# A minibinder on the edge strand of ribosomal protein S6

The target is 30S ribosomal protein S6 from Alphaproteobacteria, a component of the small ribosomal subunit; the sequence here may be one domain of it. The binder is a 79-residue minibinder.

Target sequence: MALYEHVVITRPDISPAQVDTFIEEMSTFLTEKGAKVGKTEYWGLRSLAYPIKKQRKGHYSLINIDGP

Starting design: QIAKIRIRFRLNGRTISISARIEREGGDFVAYILITADDDDDDDSEFYYGVVRQYDDDDPSSILFLAFLIIIFLYLQLQ

This is the structural model for those sequences.
Amino acid sequence: MALYEHVVITRPDISPAQVDTFIEEMSTFLTEKGAKVGKTEYWGLRSLAYPIKKQRKGHYSLINIDGP
Amino acid sequence: QIAKIRIRFRLNGRTISISARIEREGGDFVAYILITADDDDDDDSEFYYGVVRQYDDDDPSSILFLAFLIIIFLYLQLQ
């Protein structure tokens, strides 16, 4: 058994509602595979430490995971 | 560095790049996952960047499996 913190950064050109749906779908998939998804947090659109594919911002989210 | 994977292929007219590496940092294991999808015409990209930290466990197979599951999920989203 292990505890994980997962920081997710997604493309900046989607809405916060779309980010929420994406995180929810990922959480459901992980739960189906035996992980327990705890608290999730949306941290907003933030600057990247370095550009990724010409993007300078991304949506940051945190997912706490327990197991499998 | 404990593990590294780099894969590049085409899907639905886009070039998909998957990069993942797992490193030990102090007492923890950390996985860095980058997935991008580039469109030939507009040089538009989709990206996902993830950092997964596994707390104080001497067995890296757990984080390797979780990283693998995350990559599979992301691949399915691109279909």

The structures and the rankings below all come from computation, and no experiment stands behind them.

## How the starting design sits

The binder holds the target with two main elements. Its fourth strand, roughly Glu46 to Tyr55, runs antiparallel to the target's first strand, and backbone hydrogen bonds link binder Phe47, Tyr49, Val51, Arg53 and Tyr55 to target Arg11, Ile9, Val7, Glu5 and Leu3. Its C-terminal helix, from about Ser62 onward, covers Tyr4 and His6 and reaches the target helix that carries Phe22, Glu25, Met26, Phe29, Leu30 and Lys33.

Between these elements and the target lies a mostly greasy surface with polar spots. At one end, binder Asp38 forms a salt bridge with target Lys53 and binder Glu46 forms one with target Arg11. Each trial below changes one binder residue and is compared with the parent, the best design so far.

## Where the helix begins and the strand enters

Trial 1 is p.Ile63Trp, near the start of the binder's helix. In the parent, Ile63 rests against target Tyr4. Predicted affinity decreases sharply, and the parent stays. Trp63 still lies against Tyr4 and adds a hydrogen bond to it from the binder's backbone, while binder Gln77 gains one to target Glu25. The contacts therefore don't account for the loss; the much larger side chain may simply be too big for the space.

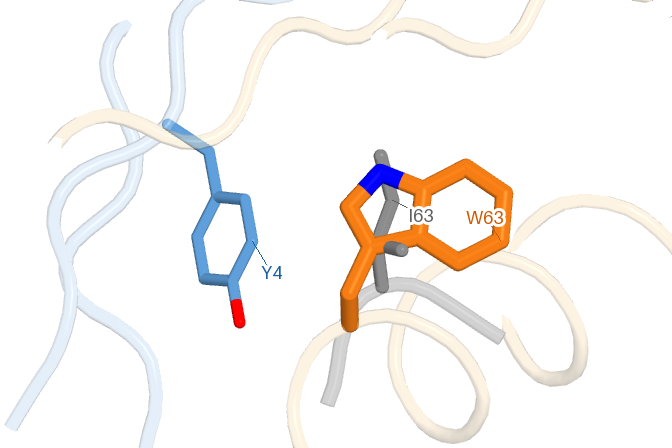
Close-up of p.Ile63Trp, with the old side chain in gray, the new one in orange and target Tyr4 in blue. These views use one predicted model apiece and draw its polar contacts as dashes; the discussion ignores those that don't recur across predictions.

Trial 2 is p.Phe47Trp, at the start of the binder's fourth strand. Phe47 touches target Ile9, Thr10, Arg11, Pro12, Ile52 and Gln55, and its backbone pairs with Arg11. The substitution is predicted to strengthen binding, and Trp47 is carried forward into the parent. Trp47 keeps Ile9, Thr10, Arg11 and Ile52, adds Leu48 and Lys53, and forms a hydrogen bond to Gln55; the contact with Pro12 and the backbone bond to Arg11 no longer appear. A likely reason is that tryptophan is a broader aromatic that can also hydrogen bond, which suits a patch of mixed character.

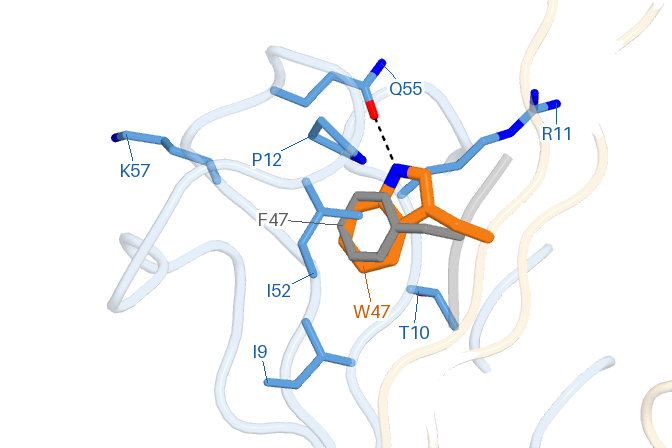
Close-up of p.Phe47Trp, with target Ile9, Thr10, Arg11, Pro12, Ile52, Gln55 and Lys57 drawn.

Trial 3 is p.Phe68Leu, on the binder's helix. Phe68 has no lasting contact with the target. The variant ranks about level with the parent, which is kept. Leu68 makes no lasting contact either, so a swap between two greasy residues here probably has little to do with the interface.

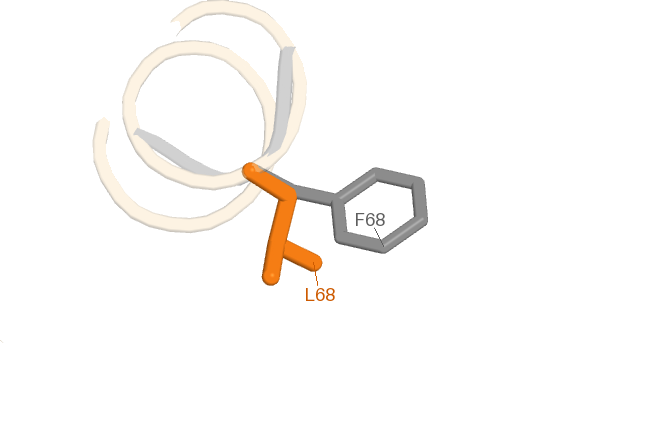
Close-up of p.Phe68Leu, where no target residue is close enough to be drawn.

## Around target His6

Trial 4 is p.Ile70Lys, in the middle of the binder's helix, where Ile70 sits against target His6. This one ranks far lower, and Ile70 remains. Lys70 stays beside His6 and even forms a hydrogen bond to it. Elsewhere binder Tyr49 gains a hydrogen bond to target Tyr50, Tyr55 reaches Leu3 and Gln77 bonds to Glu25, but Ile63 loses Tyr4. Placing a charged side chain in a largely greasy area probably costs more than these polar contacts return.

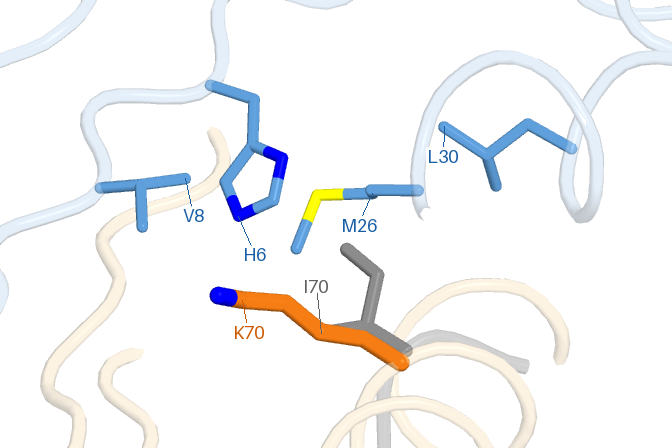
Close-up of p.Ile70Lys, with target His6, Val8, Met26 and Leu30 drawn.

Trial 5 is p.Val52Thr, on the binder's fourth strand. Val52 touches target Tyr4 and His6. Predicted affinity barely moves, and the parent is unchanged. Thr52 still meets Tyr4 and now hydrogen bonds to His6, while binder Ile70 picks up Met26 and Gln77 picks up Phe22. Threonine is close to valine in size, which may be why the exchange is tolerated; the extra hydrogen bond brings no visible benefit.

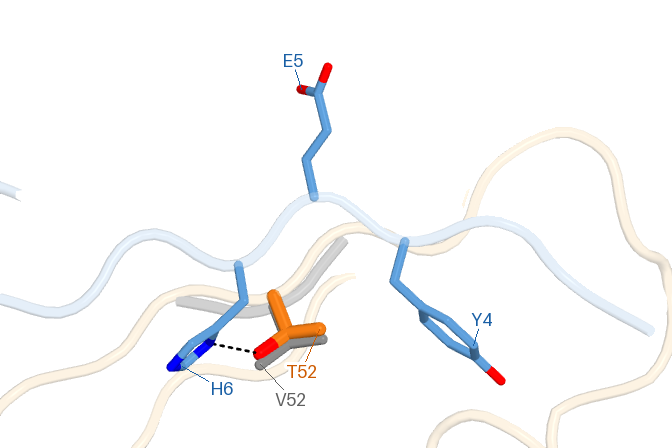
Close-up of p.Val52Thr, with target Tyr4, Glu5 and His6 drawn.

Trial 6 returns to the helix with p.Ile70Met, again replacing a residue that lies against target His6. The model predicts a loss, so isoleucine stays. Yet Met70 touches more of the target than Ile70 did, adding Met26 and Leu30 to His6, and binder Tyr55 gains Leu3. The contact list does not explain the result; one possibility is that a long, flexible side chain pays a price for being held in place.

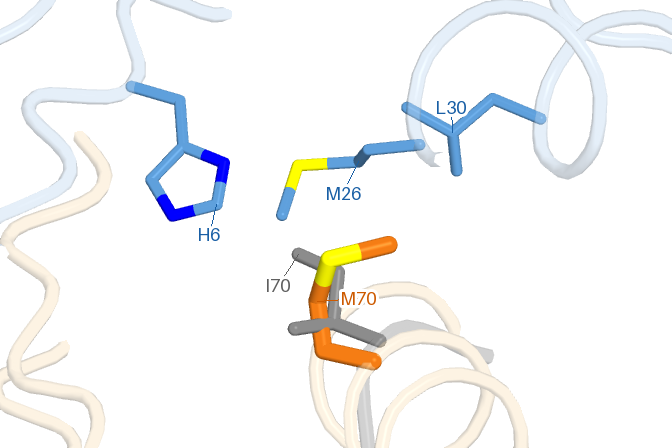
Close-up of p.Ile70Met, with target His6, Met26 and Leu30 drawn.

Trial 7 is p.Ile70Phe, at the same position beside His6. It is predicted to weaken binding severely, and the parent holds. Phe70 keeps His6 and adds Met26, and Tyr55 again gains Leu3. Here too the added contacts point the other way from the ranking, so the bulk of the ring, more than any missing contact, is the likelier problem.

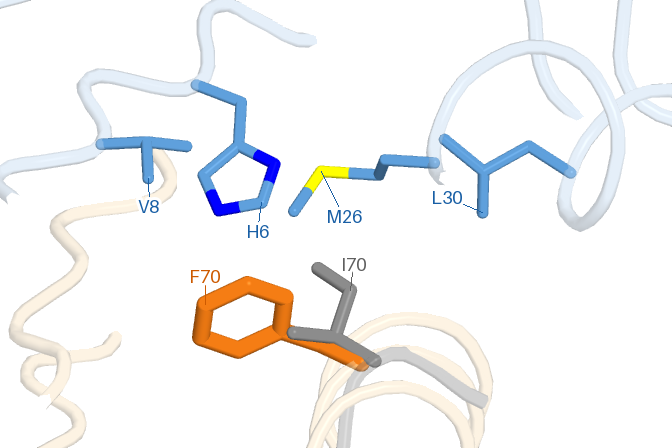
Close-up of p.Ile70Phe, with target His6, Val8, Met26 and Leu30 drawn.

## The ends of the strand and the helix's aromatic contact

Trial 8 is p.Glu46Gln, just before Trp47. Glu46 lies along target Arg11 and forms a salt bridge with it. The ranking is essentially the same, and Glu46 is retained. Gln46 has only a marginal contact with Arg11, and the salt bridge is gone. The charge pair therefore seems to add little to the prediction, perhaps because it can be satisfied by water when the partners are apart.

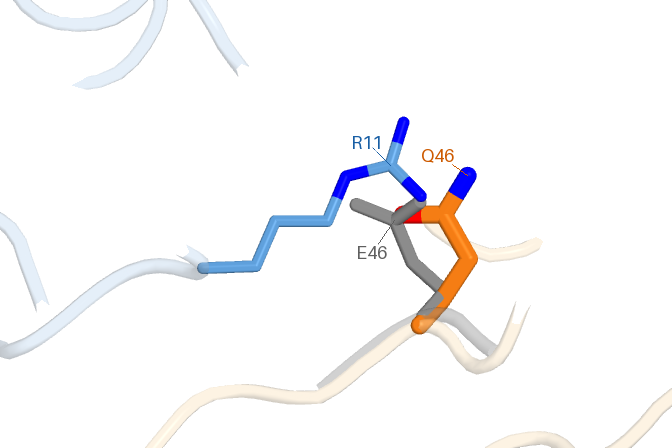
Close-up of p.Glu46Gln, with target Arg11 drawn.

Trial 9 is p.Tyr55Val, at the far end of the strand. Tyr55 pairs with target Leu3 through the backbone, and its side chain touches and hydrogen bonds to Glu5. No clear change in predicted affinity follows, and the parent stands. Val55 keeps the backbone pairing and now rests on Leu3, though it gives up Glu5; binder Ser62 gains a hydrogen bond to Tyr4, and Gln77 meets Phe22. The preserved backbone pairing and the new greasy contact may offset what tyrosine supplied.

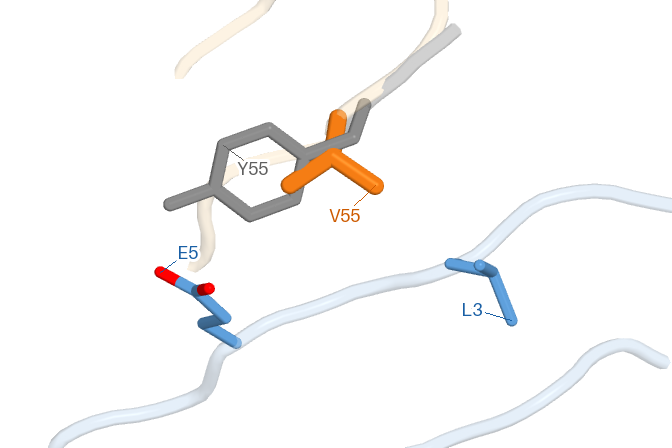
Close-up of p.Tyr55Val, with target Leu3 and Glu5 drawn.

Trial 10 is p.Phe73Ile, on the binder's helix. Phe73 reaches target Phe22, Glu25, Met26 and Phe29. The variant ranks lower, leaving phenylalanine in the parent. Ile73 holds on to Met26 and Phe29 but loses Phe22 and Glu25. Gains elsewhere, Tyr55 to Leu3, Leu69 to Phe29 and Gln77 to Phe22, do not make up the difference. The smaller, non-aromatic side chain likely covers too little of this greasy surface.

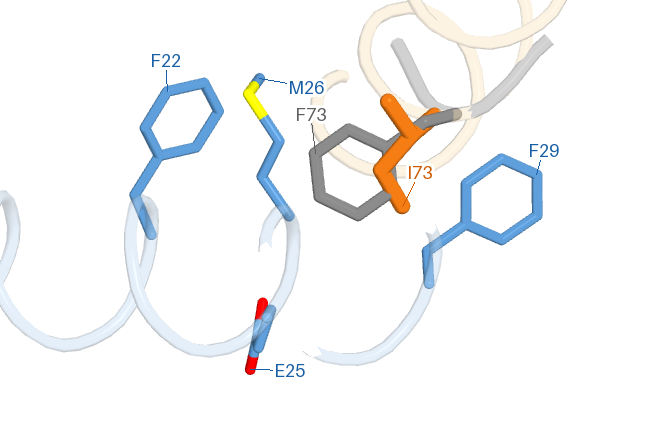
Close-up of p.Phe73Ile, with target Phe22, Glu25, Met26 and Phe29 drawn.

Trial 11 is p.Glu46Pro, back at the residue that forms the salt bridge with target Arg11. Predicted affinity decreases, and Glu46 is kept. Pro46 makes only slight contact with Arg11, while Leu69 gains Leu30. Glutamine also gave up the salt bridge without a penalty, so its loss is unlikely to be the cause; proline's rigid backbone at the edge of a strand is a better candidate.

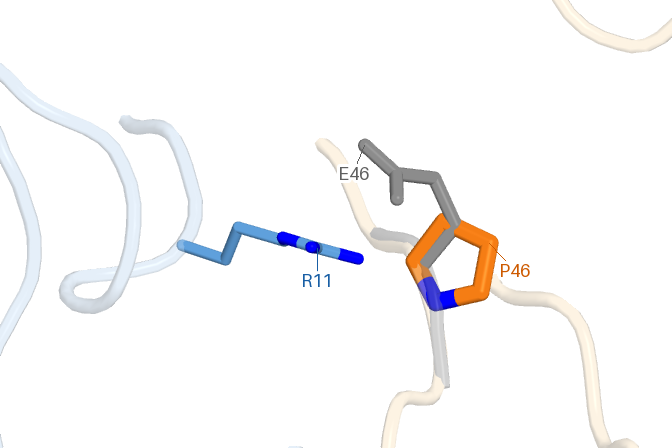
Close-up of p.Glu46Pro, with target Arg11 drawn.

Trial 12 is p.Gln54Ile, on the strand next to Tyr55. Gln54 rests against target Ala2 and Tyr4. A predicted loss results, and glutamine remains. Ile54 touches the same two residues, Val51 gains a backbone hydrogen bond to His6, and Gln77 gains Phe22. Nothing in these contacts explains the lower rank.

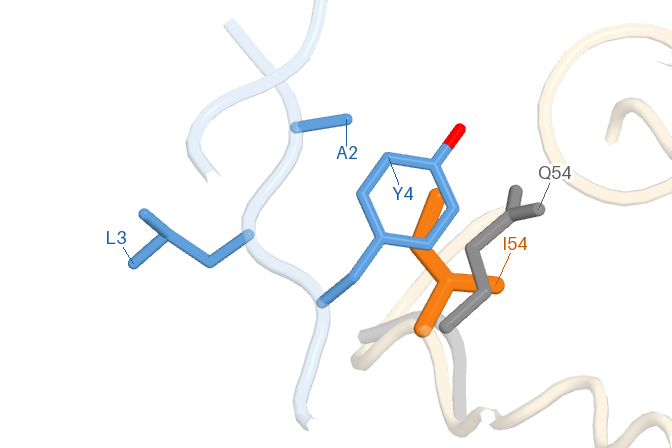
Close-up of p.Gln54Ile, with target Ala2, Leu3 and Tyr4 drawn.

Trial 13 is p.Val52Phe, where the valine sits between target Tyr4 and His6. Binding is predicted to weaken greatly, and the parent keeps Val52. Phe52 stays on His6 but loses Tyr4. Meanwhile Ile63 gains a backbone hydrogen bond to Tyr4, and Ile70 gains Met26 and Leu30. The threonine variant, close to valine in size, held its rank, so the large ring is probably what does not fit.

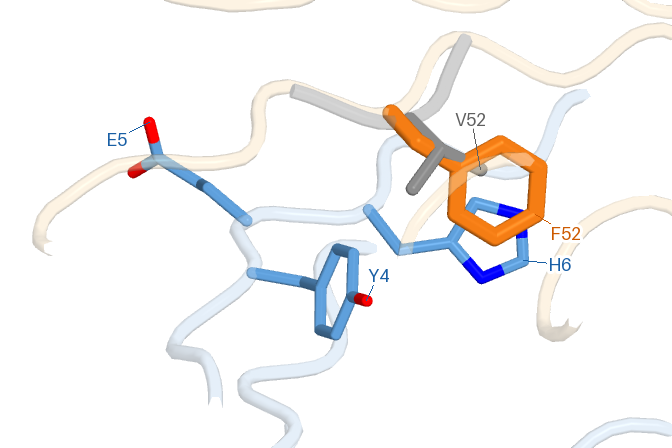
Close-up of p.Val52Phe, with target Tyr4, Glu5 and His6 drawn.

## The strand's middle and the helix's outer turns

Trial 14 is p.Ile72Val, on the binder's helix, where Ile72 lies against target Phe29. The two designs rank alike, and the parent is kept. Val72 keeps the contact with Phe29, so a slightly smaller greasy residue appears to be enough.

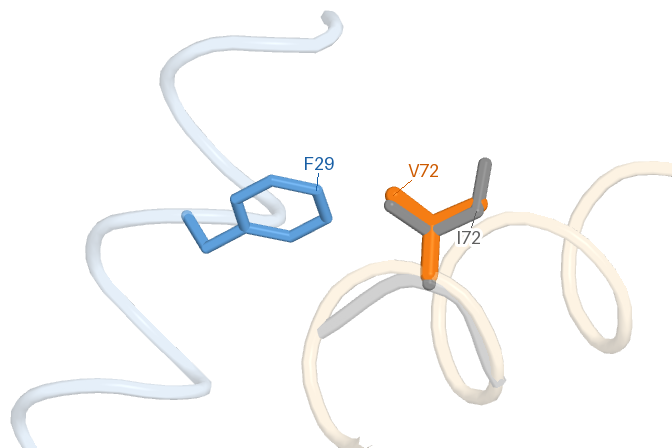
Close-up of p.Ile72Val, with target Phe29 drawn.

Trial 15 is p.Gly50Ser, in the middle of the strand. Gly50, with no side chain, only grazes target His6 and Val7. The variant ranks higher, and Ser50 joins Trp47 in the parent. Ser50 rests against His6 and hydrogen bonds to it; Tyr55 also gains Leu3, and Gln77 gains Phe22. A small polar side chain beside a histidine is a plausible source of the gain.

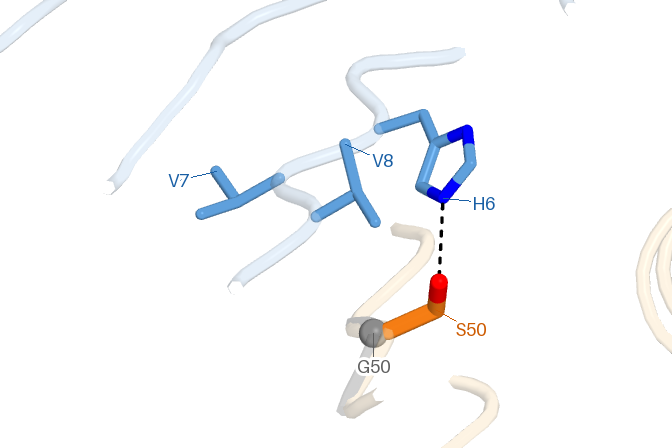
Close-up of p.Gly50Ser, with target His6, Val7 and Val8 drawn.

Trial 16 is p.Gln77Lys, near the end of the binder's helix, where Gln77 touches target Phe22. Predicted affinity stays about where it was, and glutamine is kept. Lys77 still meets Phe22 and adds a salt bridge with Glu25. The charges match well, but a pair of this kind may be worth little if it is exposed to water.

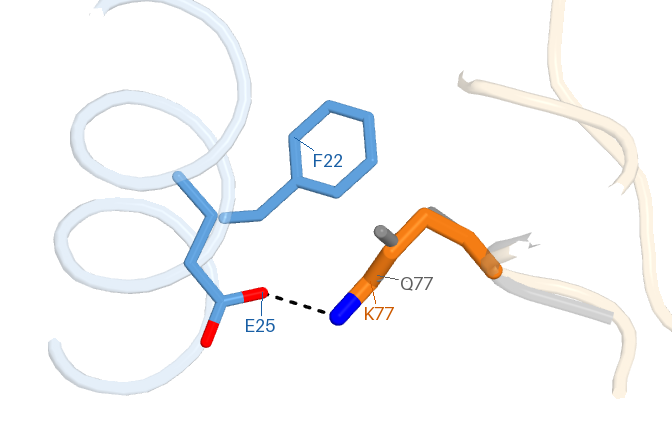
Close-up of p.Gln77Lys, with target Phe22 and Glu25 drawn.

Trial 17 is p.Tyr49Glu, on the strand. Tyr49 pairs with target Ile9 through the backbone and lies against Ile9 and Ile52. The result is a near tie, so the parent does not change. Glu49 keeps all of these contacts and adds a hydrogen bond to target Tyr50, which may make up for the lost aromatic ring.

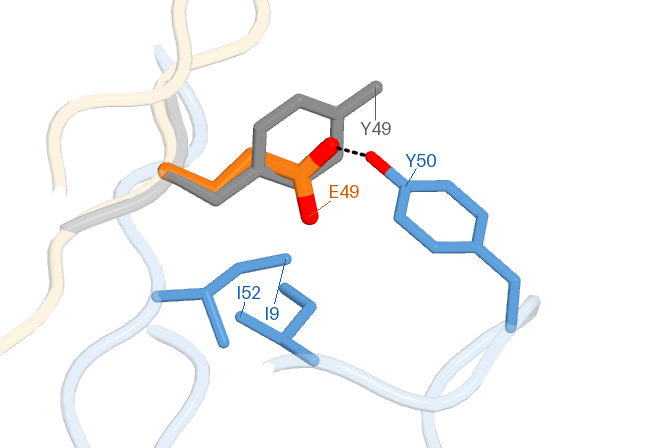
Close-up of p.Tyr49Glu, with target Ile9, Tyr50 and Ile52 drawn.

Trial 18 is p.Val52Ile, once more at the residue touching target Tyr4 and His6. It neither gains nor loses appreciably in rank, and valine stays. Ile52 keeps both contacts, and Ile70 adds Leu30. One extra carbon seems to fit here, unlike the phenylalanine ring.

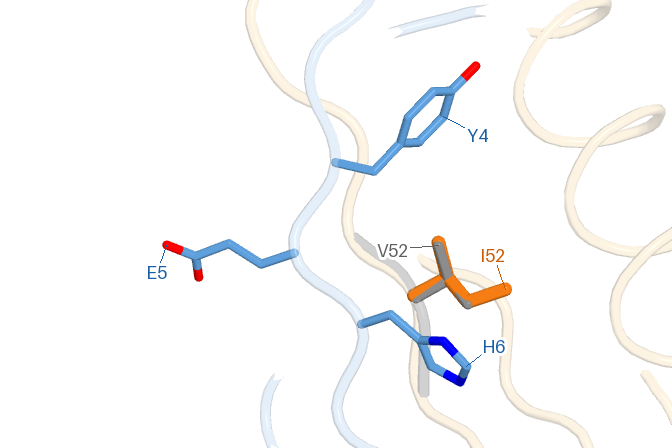
Close-up of p.Val52Ile, with target Tyr4, Glu5 and His6 drawn.

Trial 19 is p.Val51Ala, on the strand, where Val51 pairs with target Val7 through the backbone. The prediction is again about even, and Val51 remains. Ala51 keeps that pairing, although Tyr49 loses Ile52. Since the bond belongs to the backbone, trimming the side chain plausibly matters little.

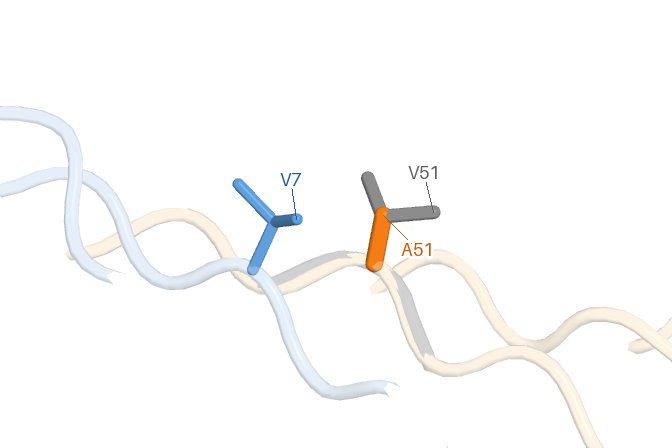
Close-up of p.Val51Ala, with target Val7 drawn.

## The final design

The best design is the start with p.Phe47Trp + p.Gly50Ser, and it ranks far higher than the start. Its interface is predicted with confidence.

Final design: QIAKIRIRFRLNGRTISISARIEREGGDFVAYILITADDDDDDDSEWYYSVVRQYDDDDPSSILFLAFLIIIFLYLQLQ

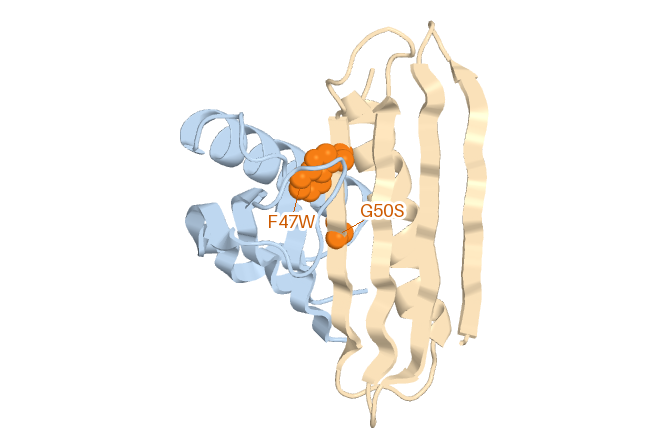
The whole final complex, with the target in pale blue, the binder in pale orange and the side chains that differ from the start as orange spheres.

## What this target wants from a binder

The predictions favor a strand that pairs with the target's exposed first strand, from Leu3 to Ile9, backed by a helix that covers Tyr4, His6 and the Phe22 to Phe29 face. Side chains at 51 and 55 can shrink without a clear cost while the backbone pairing remains.

Position 47 favors a broad aromatic, with tryptophan ahead of phenylalanine. Position 50 favors serine over glycine, next to His6. Position 52 accepts valine, threonine or isoleucine, but not phenylalanine. On the helix, position 70 favors isoleucine over lysine, methionine and phenylalanine, and position 63 favors isoleucine over tryptophan. Position 73 favors phenylalanine over isoleucine, while position 72 takes either isoleucine or valine.

The things to avoid are large rings at 52, 63 and 70, a charge at 70, and proline at 46. Extra contacts are a poor guide by themselves, since several variants at 70 gain them and still rank lower. Added or removed salt bridges at the rim, at 77 and 46, leave the ranking about level. The preference for glutamine over isoleucine at 54 remains unexplained, and the salt bridge between binder Asp38 and target Lys53 is untested.